# Side-chain swaps in a minibinder against a Loktanella LprI-like domain

The target was the lysozyme inhibitor LprI-like N-terminal domain-containing protein from Loktanella.

Target sequence: MRFFSICAVALSGATAASAQDLVYSDQATQSCLATVTGLDRLGCVGASAGACMVDTPGGDTTVGMGGCLDRERQFWDDALNEAYAALMVIYTESDAFAASEGMNLPVQSDALRDMQRAWIGYRDARCDFERAKWGGGTGGGPATIQCLMGLTAEQTFVLRDGMDGLQ

Starting minibinder: MKDPKDMTIEELVDAFEEELERHGLFGAFGELLVVVFAKRLARIDDPEKRARRFEERLAMLDG

The two are predicted to dock like this:
């Protein structure tokens, strides 16, 4: 009787070497954002990943595209976390003031947290849908990362715009 | 159907965009792919290398 051996070499995939080989900088995104406001900020999303794919040797292969997109996704993830933390501080203080005054107002910090939790679920499902469009095509992995990057940037703008009314 | 080695960069880029559209894959990522493809083709002088790069792009759409 033959046992089907599952390859336990779950390795090695995400090699640090791939990340180290990228010609990546946030500069294209940051420079673009410095020149636009409002909905025009959406045109800046993907600028650093695109430059990385053009400038990195092998940057337009599946691995290279994935690496470049993940670097800019990480930029937007950091930006989103910063915006969330800043907005949460403001809302927590506002909620405490409302409570101290006996006001019956919506709890802003709860609404922010609940929205972000729901958004994470939507993000993951939407990007699974984008991946599924590629069927067996090798572009599916990079397409997933691009989707995560794009939605994270959009949500960053939502939270940053929420800050503007409070300053 | 024109042989890819006889196509201009613009023709190759347009053909790749059309294939993305035919597969229902022309969205935000598809647009980025087209821009990157055009820019990398502009760095290739050899028409046969451009044609090979084009065939590699088509292969990624359906495995």
């Amino acid at each position: 009787m033959r046992f089907f051996s599952i390859c336990a070499v779950a390795l090695s995939g995400a090699t640090a070497a791939s990340a180290q080989d990228l010609v990546y900088s946030d500069q294209a995104t940051q420079s673009c954002l410095a020149t636009v406001t409002g909905l025009d900020r959406l045109g800046c999303v993907g600028a650093s990943a695109g430059a990385c794919m053009v400038d990195t040797p092998g940057g337009d292969t599946t691995v290279g595209m994935g690496g470049c997109l993940d670097r800019e996704r990480q930029f937007w993830d950091d930006a989103l976390n910063e915006a969330y933390a800043a907005l949460m501080v403001i809302y927590t203080e506002s909620d405490a003031f409302a409570a101290s005054e006996g006001m019956n107002l919506p709890v802003q910090s709860d609404a922010l947290r609940d929205m972000q939790r729901a958004w994470i679920g939507y993000r993951d499902a939407r990007c699974d849908f984008e991946r599924a469009k590629w069927g067996g095509g090798t572009g599916g992995g990079p397409a997933t990362i691009q989707c995560l990057m794009g939605l994270t940037a959009e949500q960053t703008f939502v939270l940053r715009d929420g800050m503007d009314g409070l300053q | 159907m024109k042989d890819p080695k006889d196509m201009t960069i613009e023709e190759l880029v347009d053909a790749f965009e059309e294939e993305l559209e035919r597969h229902g894959l022309f969205g935000a990522f598809g647009e980025l792919l087209v821009v990157v493809f055009a820019k990398r083709l502009a760095r290739i002088d050899d028409p046969e290398k451009r044609a090979r790069r084009f065939e590699e792009r088509l292969a990624m759409l359906d495995g």

All structures and binding outcomes here were computed rather than measured.

## Helix 2 and the C-terminal end

Trial 1. Under F29Y and L32Y, predicted binding was far worse, and no reliable pose emerged. In binder helix 2, F29 had rested against target W134, P142, A143 and Q146, and L32 against target M53. These largely nonpolar surfaces may have lacked room for a hydroxyl or an extra ring, though neither swap was tested alone.

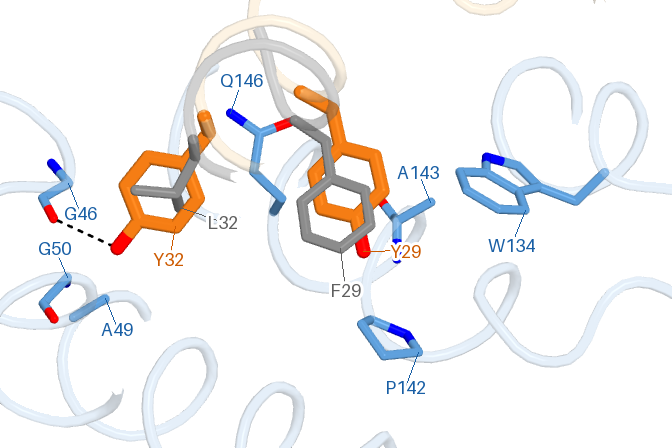
F29Y and L32Y near target G50, W134, P142 and Q146, with old side chains gray, new ones orange and target residues blue. Only one of the repeated predictions is pictured each time, with dashes for its possible hydrogen bonds; some don't hold up in repeat predictions, and the text doesn't count them.

Trial 2. M60L and G63N on the binder raised predicted binding. In helix 3, L60 kept methionine's backbone hydrogen bond to target T138, added one to G139, and packed against target M65 and G139. Terminal N63 hydrogen-bonded to the backbone of target G136, which glycine had only grazed. Better anchoring of this end plausibly outweighed the loss of binder R57's salt bridge to target D60. Both swaps entered the working design.

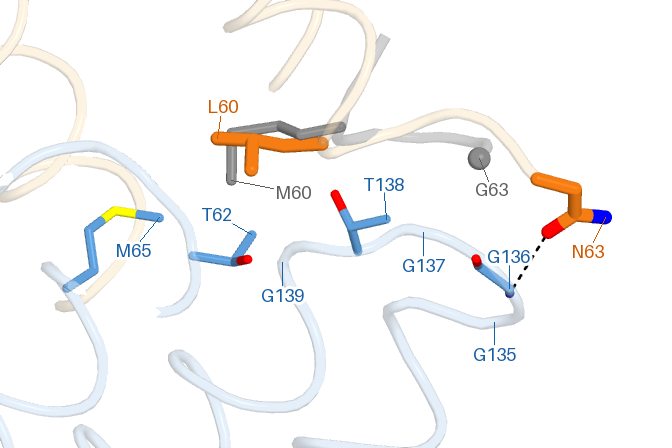
M60L and G63N beside target M65, G136, T138 and G139.

Trial 3. With V36Y, the binder was predicted to bind far less readily and found no dependable pose. Valine, in helix 2, had sat against target G50, M53 and V54. A helix face this close probably left too little space for tyrosine.

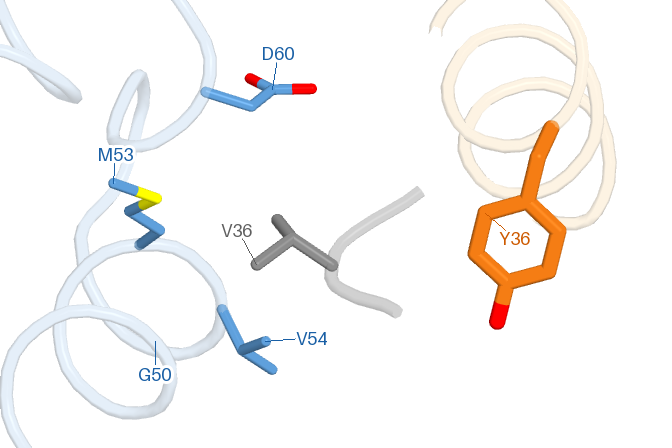
V36Y laid onto the earlier design's pose, near target G50, M53 and V54.

## The loop and the start of helix 2

Trial 4. Under L25W, modelled binding was much worse. The loop leucine had packed against target K133 and W134; tryptophan kept W134 but traded K133 for G139. Binder R57 regained its salt bridge, but binder F29 lost target L69, and binder L60 lost its backbone bonds to target T138 and G139. The large ring apparently unsettled neighbouring contacts.

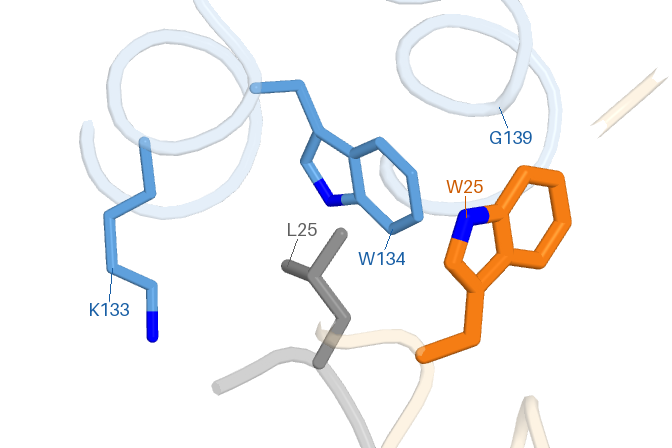
L25W beside target K133, W134 and G139.

Trial 5. A28P left predicted binding about level with the working design. Alanine and proline alike only brushed target Q146, and proline is often tolerated near the start of a helix. The swap was not kept.

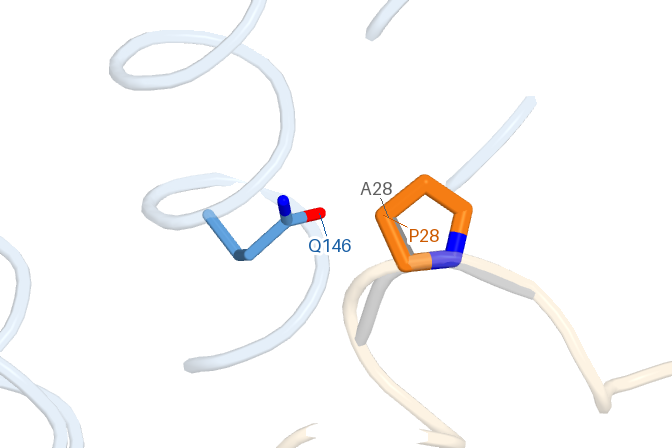
A28P near target Q146.

## Around target D60, M53 and M65

Trial 6. Carrying R40Q, R57L and D62E, the binder was expected to bind far less readily, with no trustworthy pose. R40, in helix 2, had formed a salt bridge with target D60 and hydrogen bonds to the backbone of target M53, V54 and T56. R57, in helix 3, had bonded to the D60 backbone, while D62 in the tail only skimmed target G136 and G137. Removing both arginines beside an aspartate was the likely cost, although no swap was isolated.

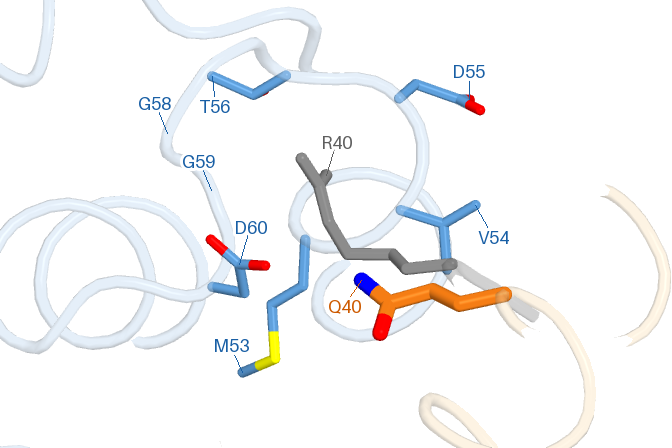
R40Q near target M53, V54, T56 and D60.

Trial 7. Under L32M, L33M and R53K, computed binding was better. In helix 2, M32 reached target G46 and L69 as well as leucine's partner M53, while M33 kept target M65 and W134. K53, in helix 3, preserved the salt bridge to target D60. Binder F29 gained target M65, though binder E56 now lay near the like-charged D60. Flexible methionines may have filled the nonpolar surface more fully. All three swaps were carried forward.

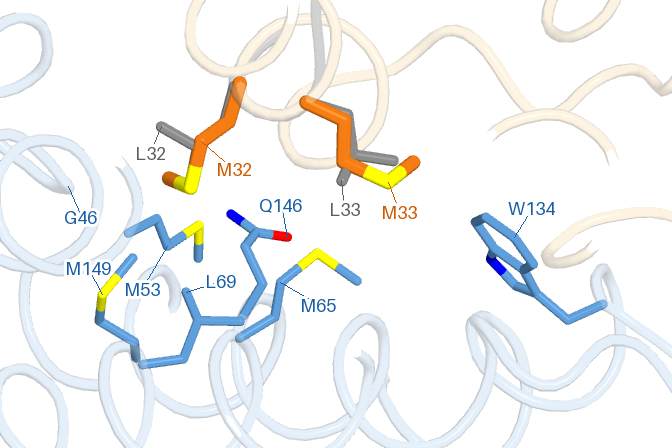
L32M and L33M among target G46, M53, M65, L69 and W134.

Trial 8. L25I and R57Y on the binder kept predicted binding roughly flat. Isoleucine retained leucine's contacts with target K133 and W134, and tyrosine, like arginine, both packed against and hydrogen-bonded to target D60. Binder F37 gained target D60 and M65, binder M33 lost M65, and binder E56 was no longer near D60. These changes may have balanced out, and neither swap was kept.

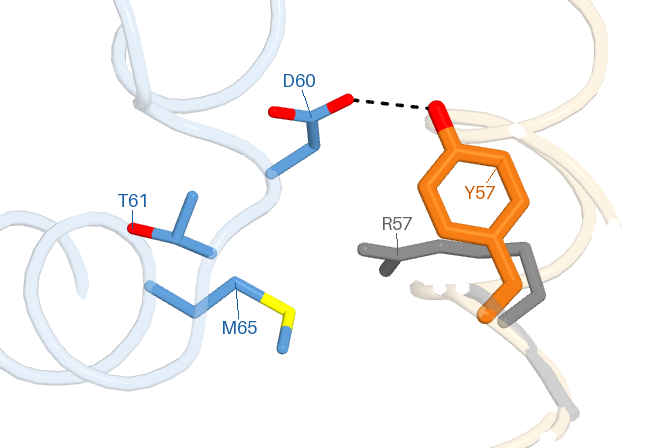
R57Y beside target D60, T61 and M65.

## The surface around target W134 and G139

Trial 9. With F29H, R40H and L60F, the binder was predicted to bind much less readily, and its placement was uncertain. Histidine put a polar ring where F29 had packed between target M65, L69, W134 and P142. At 40, it lacked the reach and steady charge that arginine had offered target D60. F60 added bulk where leucine had met target M65 and G139. Any of these could have contributed.

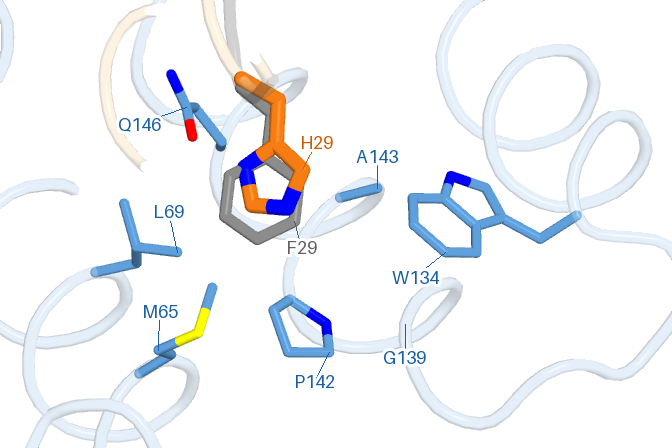
F29H among target M65, L69, W134, P142 and Q146.

Trial 10. Under L25H, A28L and N63F, expected binding was far worse. H25 held target W134 but lost K133, and L28 still only grazed target Q146. F63 gave up asparagine's light contact with target G136 to T138. As in trial 4, a ring at 25 lost K133, though here the blame could not be separated.

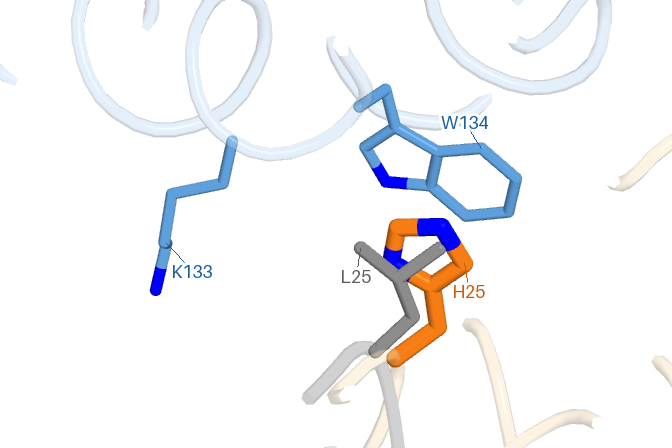
L25H beside target K133 and W134.

Trial 11. A28G and L60W on the binder lowered predicted binding. G28 stayed marginal to target Q146. W60 hydrogen-bonded to target T62 and packed against target M65, W134, T138 and G139, but lost leucine's backbone bonds. Binder F29 and N63 gained hydrogen bonds to target Q146 and T138, respectively. Those lost bonds, or glycine loosening helix 2, may have outweighed the wider contact.

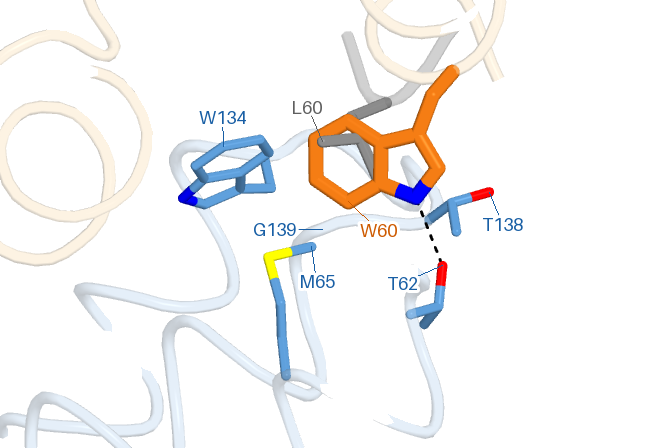
L60W among target T62, M65, W134, T138 and G139.

Trial 12. With L60K alone, the binder was predicted to bind far less readily, and no convincing pose remained. Lysine brought a charge to where leucine had covered target M65 and G139, a spot that probably could not compensate for burying it.

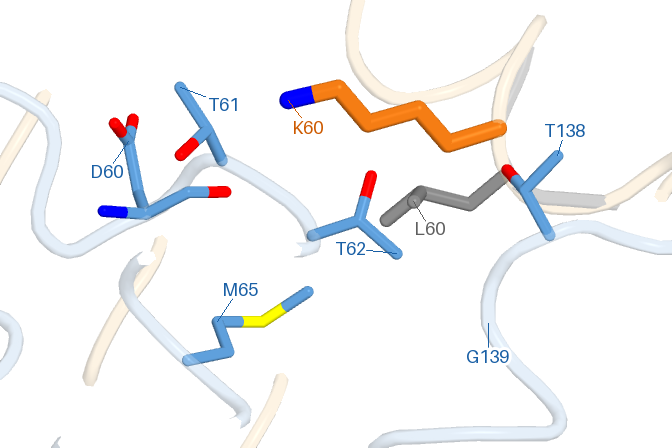
L60K laid onto the earlier design's pose, near target M65, T138 and G139.

## The flanks of helices 2 and 3

Trial 13. Under M33L and R57A, modelled binding was worse. The restored leucine touched target M65 and W134, as methionine had. Alanine lost arginine's packing and hydrogen bond with target D60. That made position 57 the likelier cause, though the swaps were not separated.

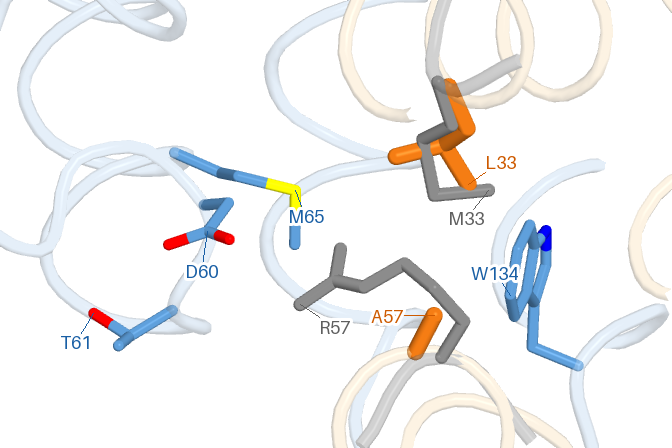
M33L and R57A near target D60, M65 and W134.

Trial 14. E31R on the binder moved predicted binding up. Neither side chain at this helix 2 position made lasting contact with the target, so contacts did not explain the gain. A more positive binder may have suited the acidic target. R31 joined the working design.

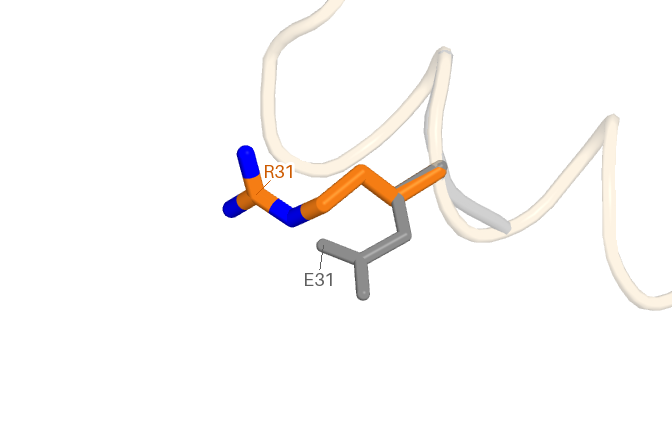
E31R, with no target residue close enough to be drawn.

Trial 15. Carrying A59M and L60F, the binder was expected to bind much less readily. In helix 3, M59 made a hydrogen bond through its backbone to target T138, which alanine had only brushed. F60 kept leucine's packing and backbone bonds and added target T61, while binder R57 recovered its salt bridge to target D60. These seemingly favorable contacts did not account for the drop.

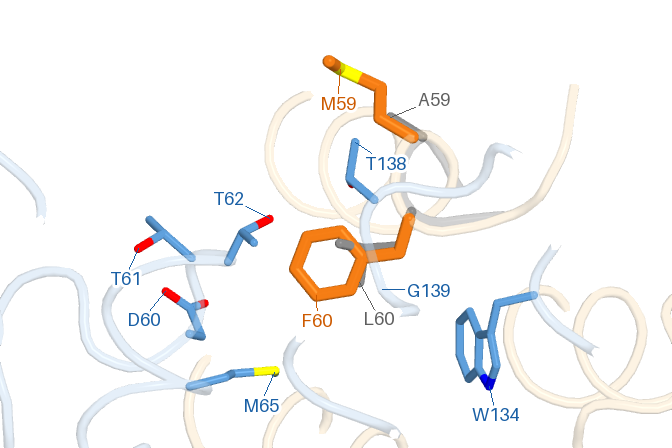
A59M and L60F near target T61, M65, T138 and G139.

## Target K133, M65 and D60

Trial 16. Under L25F, R40S and L60E, computed binding was far worse, without a credible pose. F25 put a ring where leucine had met target K133 and W134. Serine was too short for arginine's bonds to target D60 and the nearby backbone, and E60 placed a charge by target M65. Each resembled an earlier unfavorable change, but their shares were unknown.

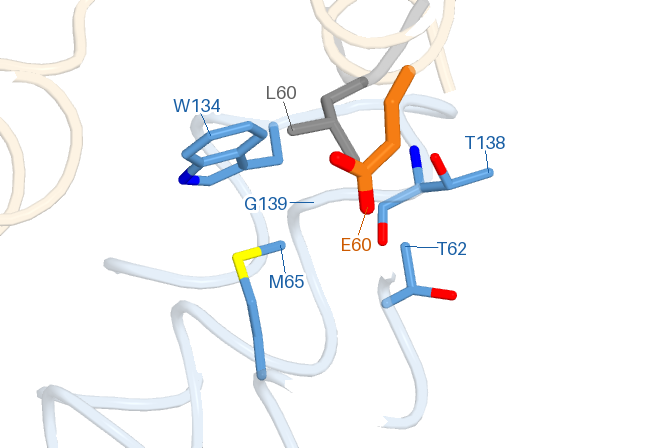
L60E laid onto the earlier design's pose, near target M65, T138 and G139.

Trial 17. K53L on the binder brought predicted binding down. Leucine only skimmed target D60, losing lysine's salt bridge, and binder R40 lost its contacts with target V54. Binder R57 formed a salt bridge to D60 and binder E56 no longer lay near it, but this apparently did not replace the positive charge at 53.

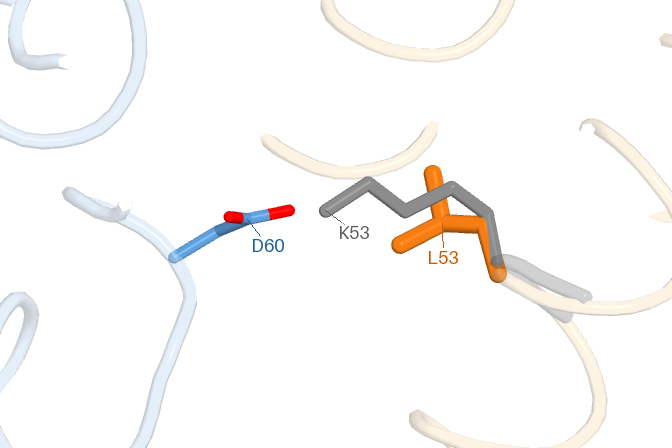
K53L beside target D60.

## What the target wants from a binder

The best design came from trial 14 and carried E31R, L32M, L33M, R53K, M60L and G63N. Its predicted binding was far better than the starting design's, with a confidently modelled interface.

Final sequence: MKDPKDMTIEELVDAFEEELERHGLFGAFGRMMVVVFAKRLARIDDPEKRARKFEERLALLDN

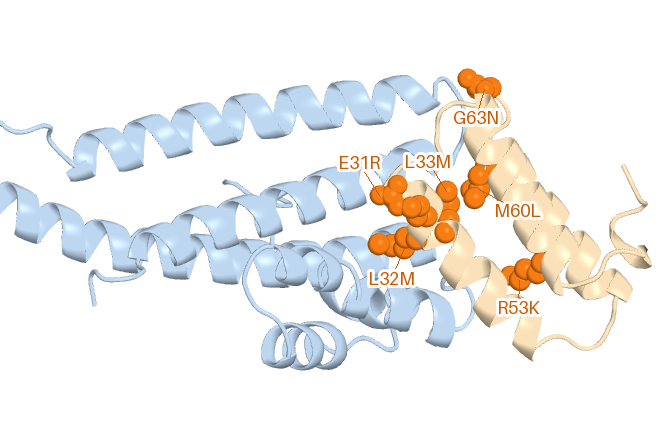
The final complex, with the target pale blue, the binder pale orange and side chains changed from the start as orange spheres.

The predictions favored a closely fitted nonpolar core. Binder F29, M32 and M33 covered target M53, M65, L69 and W134, with a compact valine at 36 against target M53 and V54. Position 25 suited leucine, or apparently isoleucine, against target K133 and W134. Leucine at 60 covered target M65 and G139 while bonding through its backbone to target T138 and G139.

Beside that core, the predictions favored positive charge: binder R40 and K53 paired with target D60, and binder R43 with target D55. Position 57 seemed to need a long hydrogen-bonding side chain, arginine or tyrosine, and R31 helped without steady contact.

They argued against rings at 25 or 36, charge at 60 and a nonpolar residue at 53. Replacing F29 or R40, or placing an aromatic at 32 or 60, also went with weaker predicted binding, though only in combined swaps.